The target was 7-cyano-7-deazaguanine synthase from the Terrabacteria group.

Target sequence: MGTVAVLASGGLDSCALVGDLARRHTVRPLYIACGLAWEQEERLALDRFLAALDSPAVEPVTVLPAPAAALYGEHWSITGRGVPGWRAPDIEVELPGRSLLLLTTAAVWCSRHDVEEIVLGTLAGNPMPDASPAFFQDFERCLNTGLAPHRIVIRRPLADLAKDAVIAAFPDLPLHETLTCMAPTHDATGVLHCGACNKCAERHDAFRRAGIADATRYRNDPGTGA

Starting minibinder sequence: MSDDDREDEKEREDAQYGARILFIASVKAQMRAGASVSEPDFQRLLEEFLAIAERLGDPDMIAAVRAVMNADDEDVLEILEEFLQ

Co-folded model of the target and the binder:
Amino acid sequence: MGTVAVLASGGLDSCALVGDLARRHTVRPLYIACGLAWEQEERLALDRFLAALDSPAVEPVTVLPAPAAALYGEHWSITGRGVPGWRAPDIEVELPGRSLLLLTTAAVWCSRHDVEEIVLGTLAGNPMPDASPAFFQDFERCLNTGLAPHRIVIRRPLADLAKDAVIAAFPDLPLHETLTCMAPTHDATGVLHCGACNKCAERHDAFRRAGIADATRYRNDPGTGA
Amino acid sequence: MSDDDREDEKEREDAQYGARILFIASVKAQMRAGASVSEPDFQRLLEEFLAIAERLGDPDMIAAVRAVMNADDEDVLEILEEFLQ
Repeated sequence: MGTVAVLASGGLDSCALVGDLARRHTVRPLYIACGLAWEQEERLALDRFLAALDSPAVEPVTVLPAPAAALYGEHWSITGRGVPGWRAPDIEVELPGRSLLLLTTAAVWCSRHDVEEIVLGTLAGNPMPDASPAFFQDFERCLNTGLAPHRIVIRRPLADLAKDAVIAAFPDLPLHETLTCMAPTHDATGVLHCGACNKCAERHDAFRRAGIADATRYRNDPGTGA
Repeated sequence: MSDDDREDEKEREDAQYGARILFIASVKAQMRAGASVSEPDFQRLLEEFLAIAERLGDPDMIAAVRAVMNADDEDVLEILEEFLQ
């Protein structure tokens, strides 16, 4: 059973991946703290998910700062203002260069901690250039050149899947604890999804398509933002 | 092993993982819908996954699909849990 680093955002995909990989691996979850508007809720969701999972194979979360505010400026992902709504196209909600920032930070950390495999929960259909197969192949080669003799392997085991397949495969994981929302809040019992942003639409639809009841706590009734 | 051979193996391993997840998701969906594994439509679905597992060279998945094909309905979920180990 080898050790793998998982880029763990507190999102449904990465959390499901942690839960499944922990069956066969020691998992080192890495949270890359970029200063996004929803960082506090992501970290709460991740901590709550891992506590509910309660796996001895999962190491404590490693938090790695990689501040993005100077790079993105007054962007909605930093300020929390103007979050793309329910009907916004997926390209408007993807963050430019996010894979670049995450993988660079994770790879350097892995080189210092003798971990070779970095696992991402990316799904089919991400339109960003730094989520393309060609990008991951080229960047892995670049990382291995720059971090030699340490070896980096980037894995994307969910790359051919949609979110509904992930939900349908793992209905017993505490998926309700995870966060997908771009405008969340929280209370004493965990995170609340806004029910009105693009990512809430994707999440709600994915549960519907999987045939699994959506137990997510929403601040606004989902589907009314359509 | 060359860089190209290593990349091919990595791609195959990721495809095997994805296929396993789809198999699990599909069988669980059938069970949730109340389908019996003996039904012809369910058996045809399992034959499709068997073909995928054979194409990807995944002997553990081949064994799991065959085990589900021959199982009583009440044993299916246990077979899937064992396969996930």

All structures and effects on binding described here were predicted by computer, not measured.

## Mutant 1: Tyr17Leu

Tyr17, on the binder's first helix, lay against the target's Leu17, Pro157 and Leu158 and hydrogen-bonded to its Asp20. The predicted outcome of Tyr17Leu was a loss of binding, so the starting design remained the template. Leucine reached only Asp20 and Pro157, and the binder shifted, its Lys10 losing polar links to target Glu140 and Ile154. The site probably needed tyrosine's broad ring, its hydroxyl, or both.

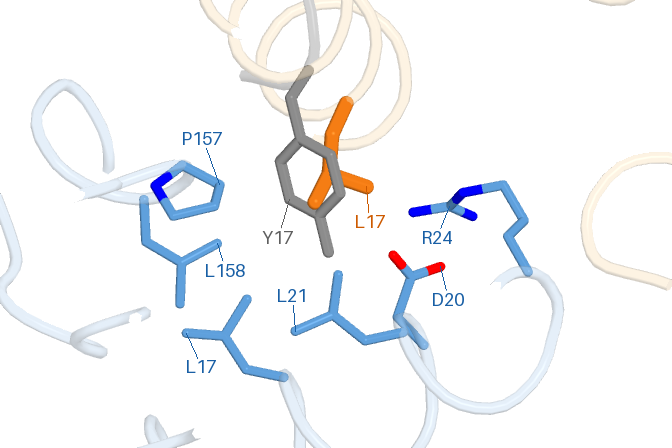
Tyr17Leu near target Leu17, Asp20, Pro157 and Leu158, with the old side chain gray, the new one orange and target residues blue. These views use one predicted model apiece and draw its polar contacts as dashes; the text follows the consensus of the predictions, so the two can differ.

## Mutant 2: Phe49His

Phe49, on the binder's second helix, had no lasting contact with the target. Bearing Phe49His, the binder was predicted to bind more strongly, and it became the template. Histidine also stayed clear of the target, so the contacts did not explain the gain.

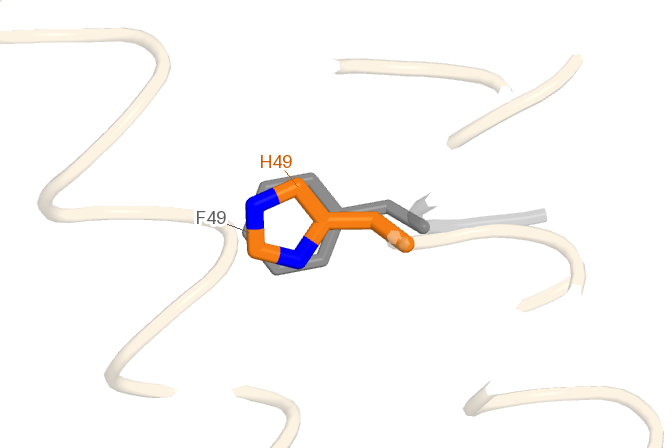
Phe49His, with no target residue near enough to draw.

## Mutant 3: Glu9Arg/Ile21Val/Leu84Arg

On the binder's first helix, Glu9 lay outside the interface and Ile21 touched target Leu161 and Phe170. Leu84, on the fourth, rested against target Arg23 and made a backbone hydrogen bond to Arg24. This variant was a better predicted binder than the template and replaced it. Arg9 remained free, and Val21 kept isoleucine's partners. Arg84 retained leucine's contacts, reached target Phe170 and formed a salt bridge with Asp20. That bridge may have outweighed repulsion from Arg23, although no mutation was tested alone.

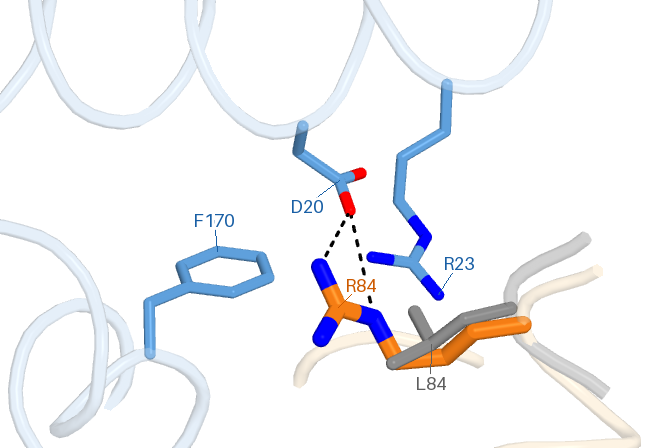
Leu84Arg beside target Asp20, Arg23 and Phe170.

## Mutant 4: Ala25Ile

The binder's Ala25, on the first helix, nestled against Ala165, Ala168 and Ala169 of a target helix. The computed verdict on Ala25Ile was much worse binding, and the template stood. The binder could not be placed reliably on the target. Alanine-rich faces let helices approach closely, which probably left no room for a branched side chain.

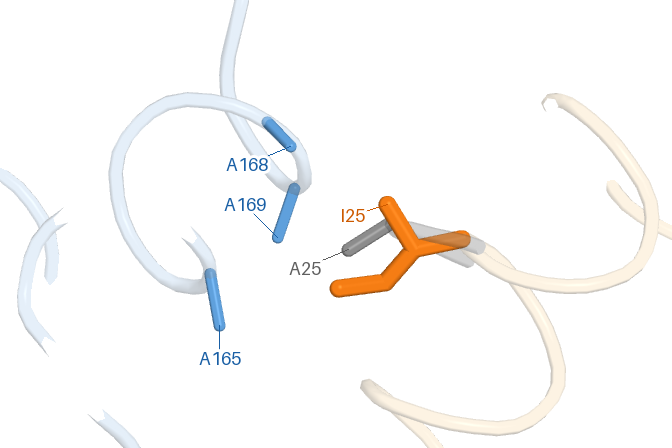
Ala25Ile with target Ala165, Ala168 and Ala169.

## Mutant 5: Asp14Ser

Asp14, on the binder's first helix, touched the target from Arg155 to Pro157, forming a salt bridge with Arg155 and a hydrogen bond to the Arg156 backbone. With Asp14Ser, predicted binding went down against the template, which was kept. Serine preserved only the hydrogen bond, and the binder's Tyr17 lost touch with target Leu21. A short, neutral side chain apparently could not replace aspartate's charge and fit.

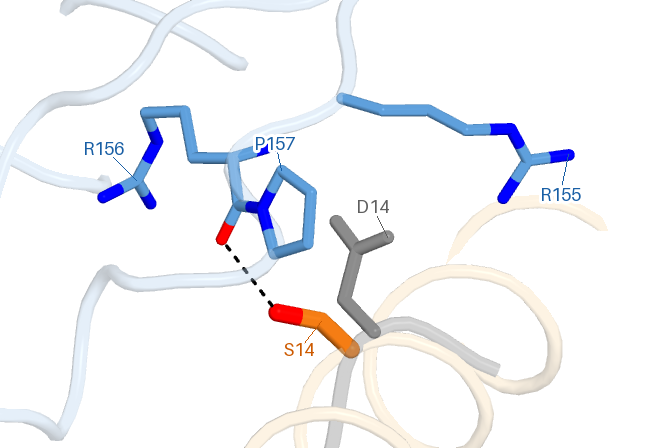
Asp14Ser next to target Arg155, Arg156 and Pro157.

## Mutant 6: Ala25Trp

This mutation put the largest side chain in place of the binder methyl group facing target Ala165, Ala168 and Ala169. The predicted binding outlook was strongly negative, and Ala25 stayed. As with isoleucine, no trustworthy arrangement of the complex emerged, suggesting that the ring could not fit between the helices.

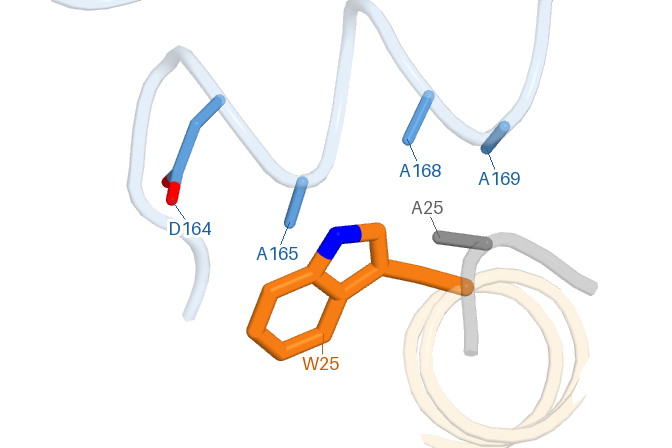
Ala25Trp with target Asp164, Ala165, Ala168 and Ala169.

## Mutant 7: Lys28Arg

Lys28, further along the binder's first helix, hydrogen-bonded to the backbone of target Ala169 and touched Pro171. The predicted outcome of Lys28Arg was no real change in binding, so lysine was retained. Arginine lost the hydrogen bond but lay against both residues. Either long, basic side chain seemed to suit this spot.

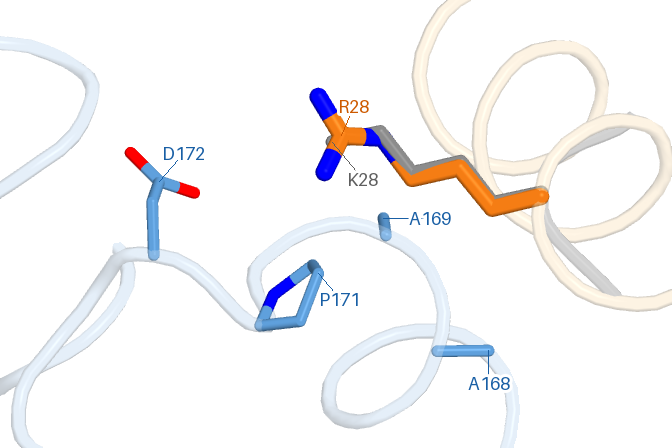
Lys28Arg near target Ala169 and Pro171.

## Mutant 8: Asp14Ala/Val21Ile/Lys28Trp

In the template, Asp14 engaged target Arg155 to Pro157, Val21 touched Leu161 and Phe170, and Lys28 met Ala169 and Pro171. Bearing these substitutions, the binder was predicted to bind far less strongly, and they were dropped. Ala14 only grazed the target, Ile21 kept valine's partners, and Trp28 touched just Pro171. Losing the polar links at binder positions 14 and 28 was a plausible cause, though their shares could not be separated.

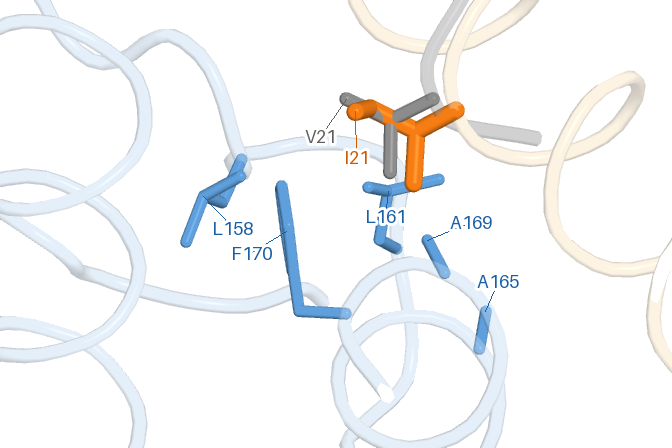
Val21Ile with target Leu161, Ala165, Ala169 and Phe170.

## Mutant 9: Ala25Ser

Here the binder's Ala25, facing the target's alanine patch, acquired a hydroxyl group. The variant was a worse predicted binder than the template and was set aside. Ser25 kept alanine's contacts and even hydrogen-bonded to the backbone of target Ala165. That bond may not have repaid the cost of burying a polar group in a tight, nonpolar space.

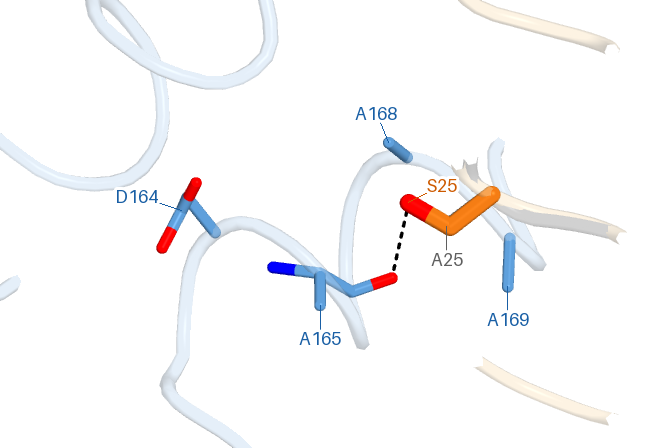
Ala25Ser with target Asp164, Ala165, Ala168 and Ala169.

## Mutant 10: Lys10Ala

Lys10, on the binder's first helix, formed a salt bridge with target Glu140, touched Val153 and Arg155, and hydrogen-bonded to the Ile154 backbone. The computed verdict on Lys10Ala was improved binding, making this the new template. Ala10 touched only Arg155, while the binder's Glu7 gained a salt bridge with target Arg141. Removing a long, positive side chain may have helped the helix settle on this arginine-rich surface.

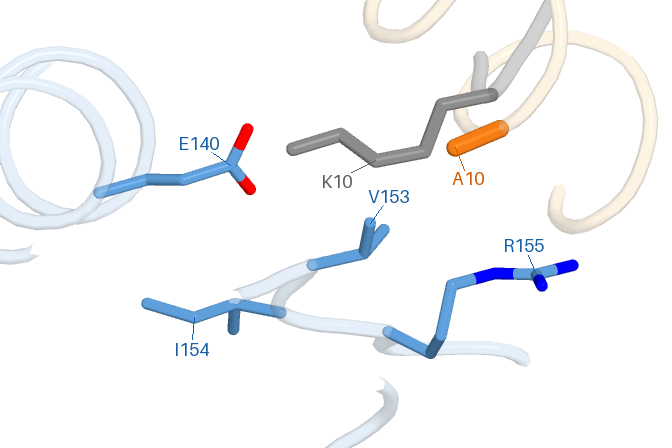
Lys10Ala near target Glu140, Val153, Ile154 and Arg155.

## Mutant 11: Glu78Ala

Glu78, on the binder's fourth helix, had no regular partner on the target. With Glu78Ala, predicted binding was essentially flat, and the template was unchanged. Alanine found no partner either, consistent with a position outside the interface.

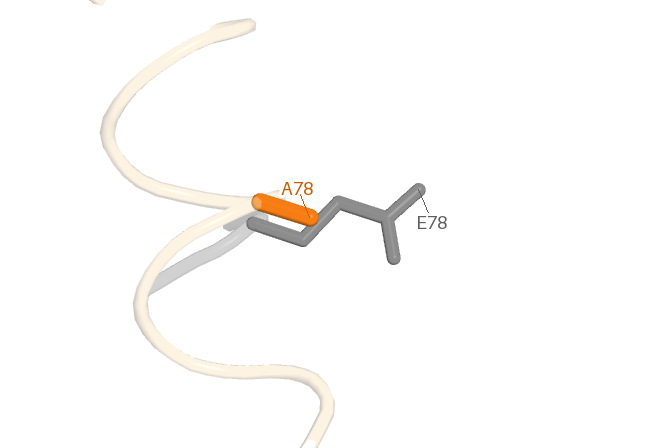
Glu78Ala, with no target residue within drawing range.

## Mutant 12: Asp14Glu

This mutation kept the charge of the binder's Asp14, partner to target Arg155 and the Arg156 backbone, but added a methylene group. The predicted outlook for binding was sharply negative, so aspartate stayed. The complex could not be modelled with confidence. Charge alone was evidently insufficient, and the carboxylate probably had to sit at aspartate's shorter reach.

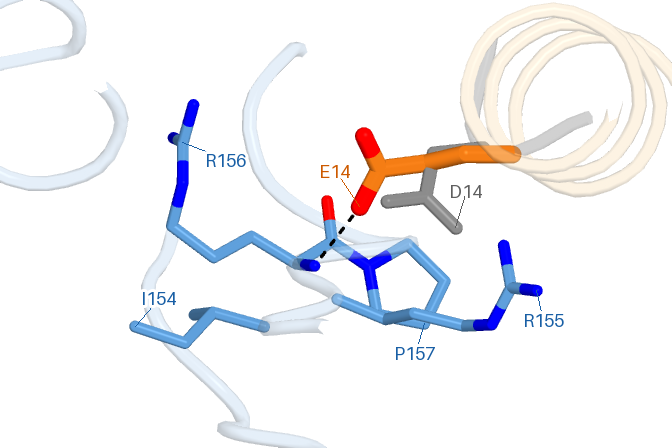
Asp14Glu beside target Ile154, Arg155, Arg156 and Pro157.

## Mutant 13: Ala10Asp/Arg32Tyr/Glu81Tyr/Gln85Phe

The binder's Ala10 touched target Arg155, and its Arg32 hydrogen-bonded to the Ala168 backbone and touched Ile212. At the binder's C-terminal end, Glu81 formed a salt bridge with target Arg23, and Gln85 brushed Arg23 and Arg24. The predicted outcome was a large loss of binding, and the template stood. Asp10 touched target Val153 instead, and Phe85 made a backbone hydrogen bond to Arg24, but Tyr32 left the interface and Tyr81 merely skimmed Arg23. The polar links lost at binder positions 32 and 81 may have contributed.

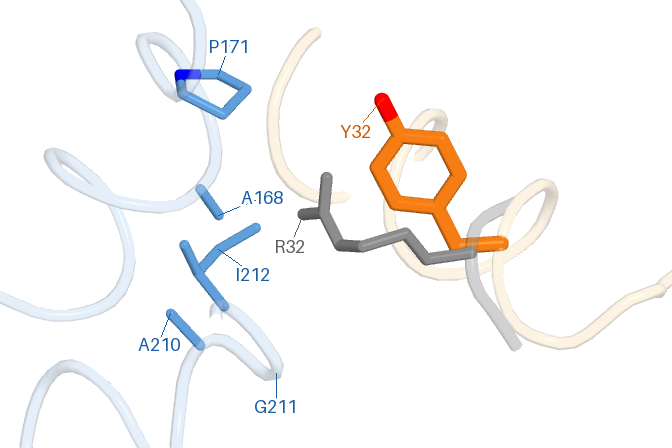
Arg32Tyr near target Ala168, Pro171 and Ile212.

## Mutant 14: Arg6Glu/Ala25Gln/Arg84Asp

The binder's Arg6 sat near the like-charged target Arg151, Ala25 faced the alanine patch, and Arg84 engaged target Asp20, Arg23, Arg24 and Phe170. Bearing these mutations, the binder was expected to bind much less strongly, and none was kept. Glu6 and Asp84 formed salt bridges with target Arg151 and Arg23, respectively, but Asp84 lost Asp20 and Phe170. Gln25 touched only Ala168, and the binder's Ile24 and Lys28 both left Ala169. Crowding at position 25 may have helped outweigh the new charge pairs.

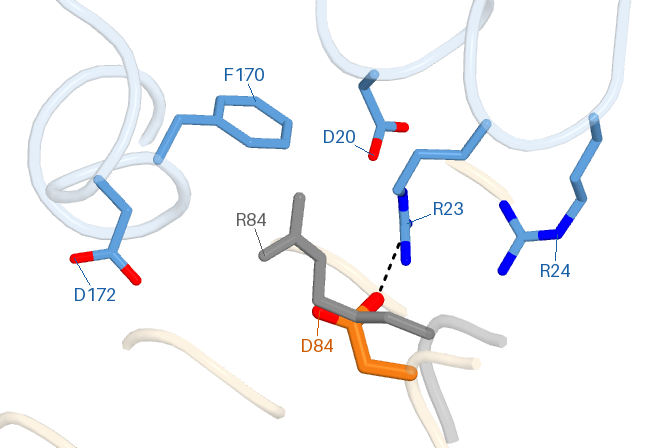
Arg84Asp with target Asp20, Arg23, Arg24 and Phe170.

## Mutant 15: Asp3Asn/Leu22Arg/Ala25Val

On the binder's first helix, Asp3 formed a salt bridge with target Arg151, Leu22 touched Leu161, and Ala25 met the alanine patch. This variant was a worse predicted binder than the template and was discarded. Asn3 hydrogen-bonded to Arg151, while Arg22 kept Leu161 and bonded to the target's Asp160 backbone. Val25 lost Ala165, and the binder's Val21 and Ile24 lost target Phe170 and Ala169, respectively. Valine may have wedged the helices apart, though it was not tested alone.

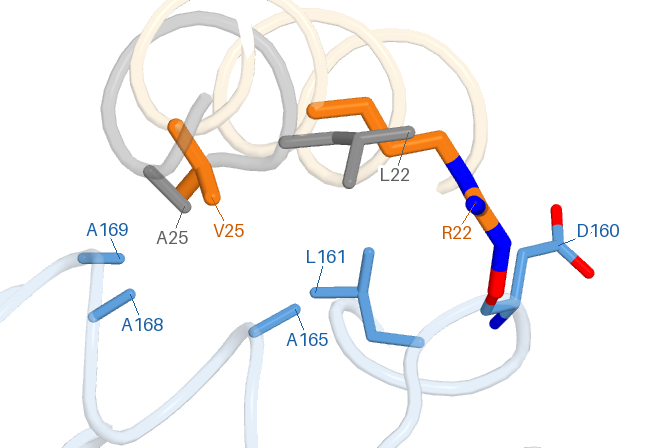
Ala25Val and Leu22Arg near target Asp160, Leu161, Ala165, Ala168 and Ala169.

## Mutant 16: Arg6Ala/Val21Ile/Arg32Met

The binder's Arg6 lay near target Arg151, Val21 touched Leu161 and Phe170, and Arg32 engaged Ala168 and Ile212. The computed verdict was greatly worsened binding, leaving the template in place. Ala6 hardly reached Arg151, and Ile21 kept valine's partners. Met32 still touched Ile212 but lost the hydrogen bond to Ala168, and the binder's Glu81 lost its bridge to target Arg23. These losses may have mattered, but no single mutation could be blamed.

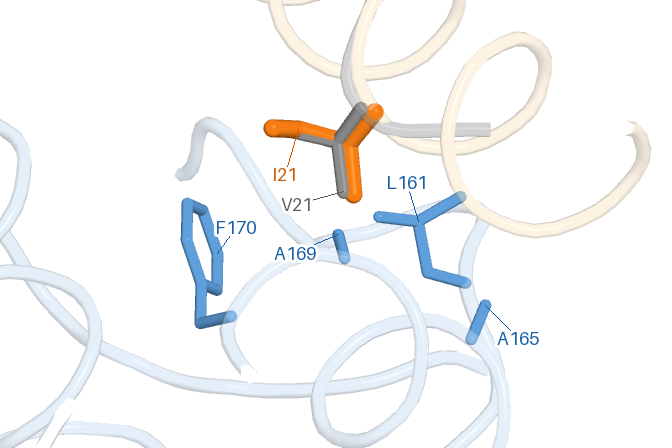
Val21Ile among target Leu161, Ala165, Ala169 and Phe170.

## Mutant 17: Glu13Met/Asp14Asn/Lys28Leu

The binder's Glu13 and Asp14 both formed salt bridges with target Arg155, and Lys28 hydrogen-bonded to the Ala169 backbone. With these mutations, predicted binding was down against the template, which was retained. Met13 lay against Arg155, Asn14 kept the hydrogen bond to the Arg156 backbone, and Leu28 touched Ala169 and Pro171 without bonding. Depriving Arg155 of its acidic partners probably contributed.

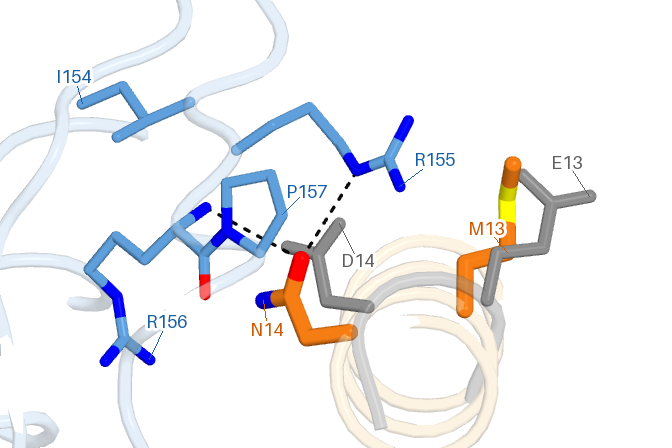
Asp14Asn and Glu13Met beside target Ile154, Arg155, Arg156 and Pro157.

## Mutant 18: Leu22Gln/Ala29Ser/Ile62Val/Gln85Asn

The binder's Leu22 touched target Leu161, and its terminal Gln85 brushed Arg23 and Arg24. Ala29, on the first helix, and Ile62, on the third, had no persistent target contact. The predicted binding outlook was positive, and the mutant became the template. Gln22 grazed target Leu161 and Ala165, Ser29 grazed Ala168 and Ala210, and Val62 stayed clear. Asn85 hydrogen-bonded to Arg23 and made a backbone bond to Arg24, while the binder's Glu81 added one to Arg23. A better-anchored C-terminus could explain the gain, though no mutation was isolated.

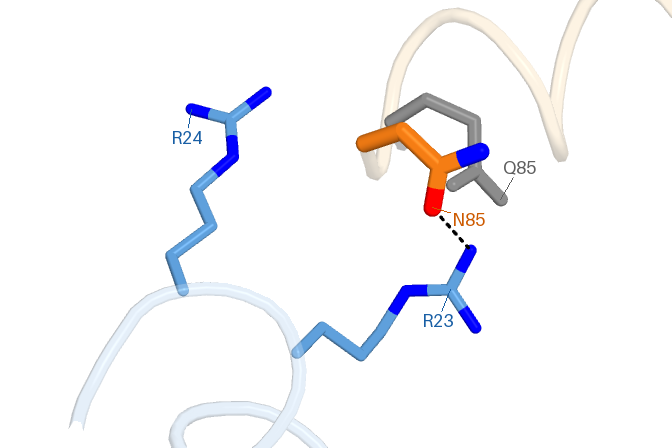
Gln85Asn with target Arg23 and Arg24.

## The best design and its lessons

Mutant 18 was the best overall, with a confidently modelled interface and far better predicted binding than the starting design. It carried Glu9Arg/Lys10Ala/Ile21Val/Leu22Gln/Ala29Ser/Phe49His/Ile62Val/Leu84Arg/Gln85Asn.

Final sequence: MSDDDREDRAEREDAQYGARVQFIASVKSQMRAGASVSEPDFQRLLEEHLAIAERLGDPDMVAAVRAVMNADDEDVLEILEEFRN

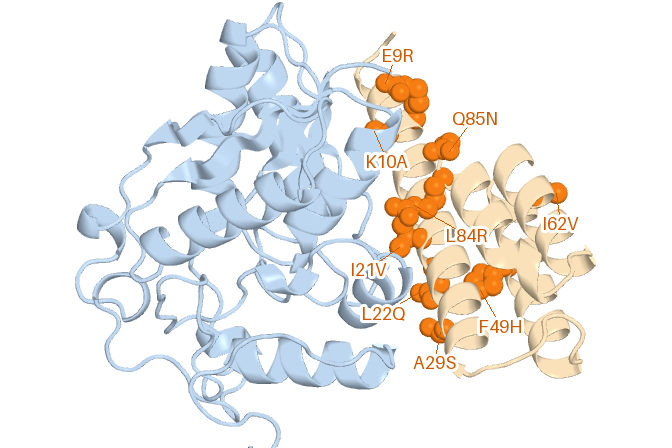
The final complex, with the target pale blue, the binder pale orange and side chains differing from the start shown as orange spheres.

The predictions favored an interface carried mainly by the binder's first helix. It needed Asp14 against target Arg155 and the Arg156 backbone, Tyr17 against target Leu17, Asp20, Pro157 and Leu158, and Ala25 against the alanine patch. Alanine beat lysine at binder position 10, and lysine or arginine served at 28. With less direct support, the predictions favored acidic binder residues facing the target's arginines, valine at 21, and Arg32 bonding to the target backbone. The same held for the binder's Glu81, Arg84 and Asn85 around target Asp20, Arg23 and Arg24.

The changes to avoid, by these predictions, were enlarging Ala25 or making it polar, lengthening or neutralizing Asp14, and trading Tyr17 for a smaller aliphatic residue. Extra hydrogen bonds and salt bridges did not rescue designs that disturbed the close fit against the target's alanine-rich helix.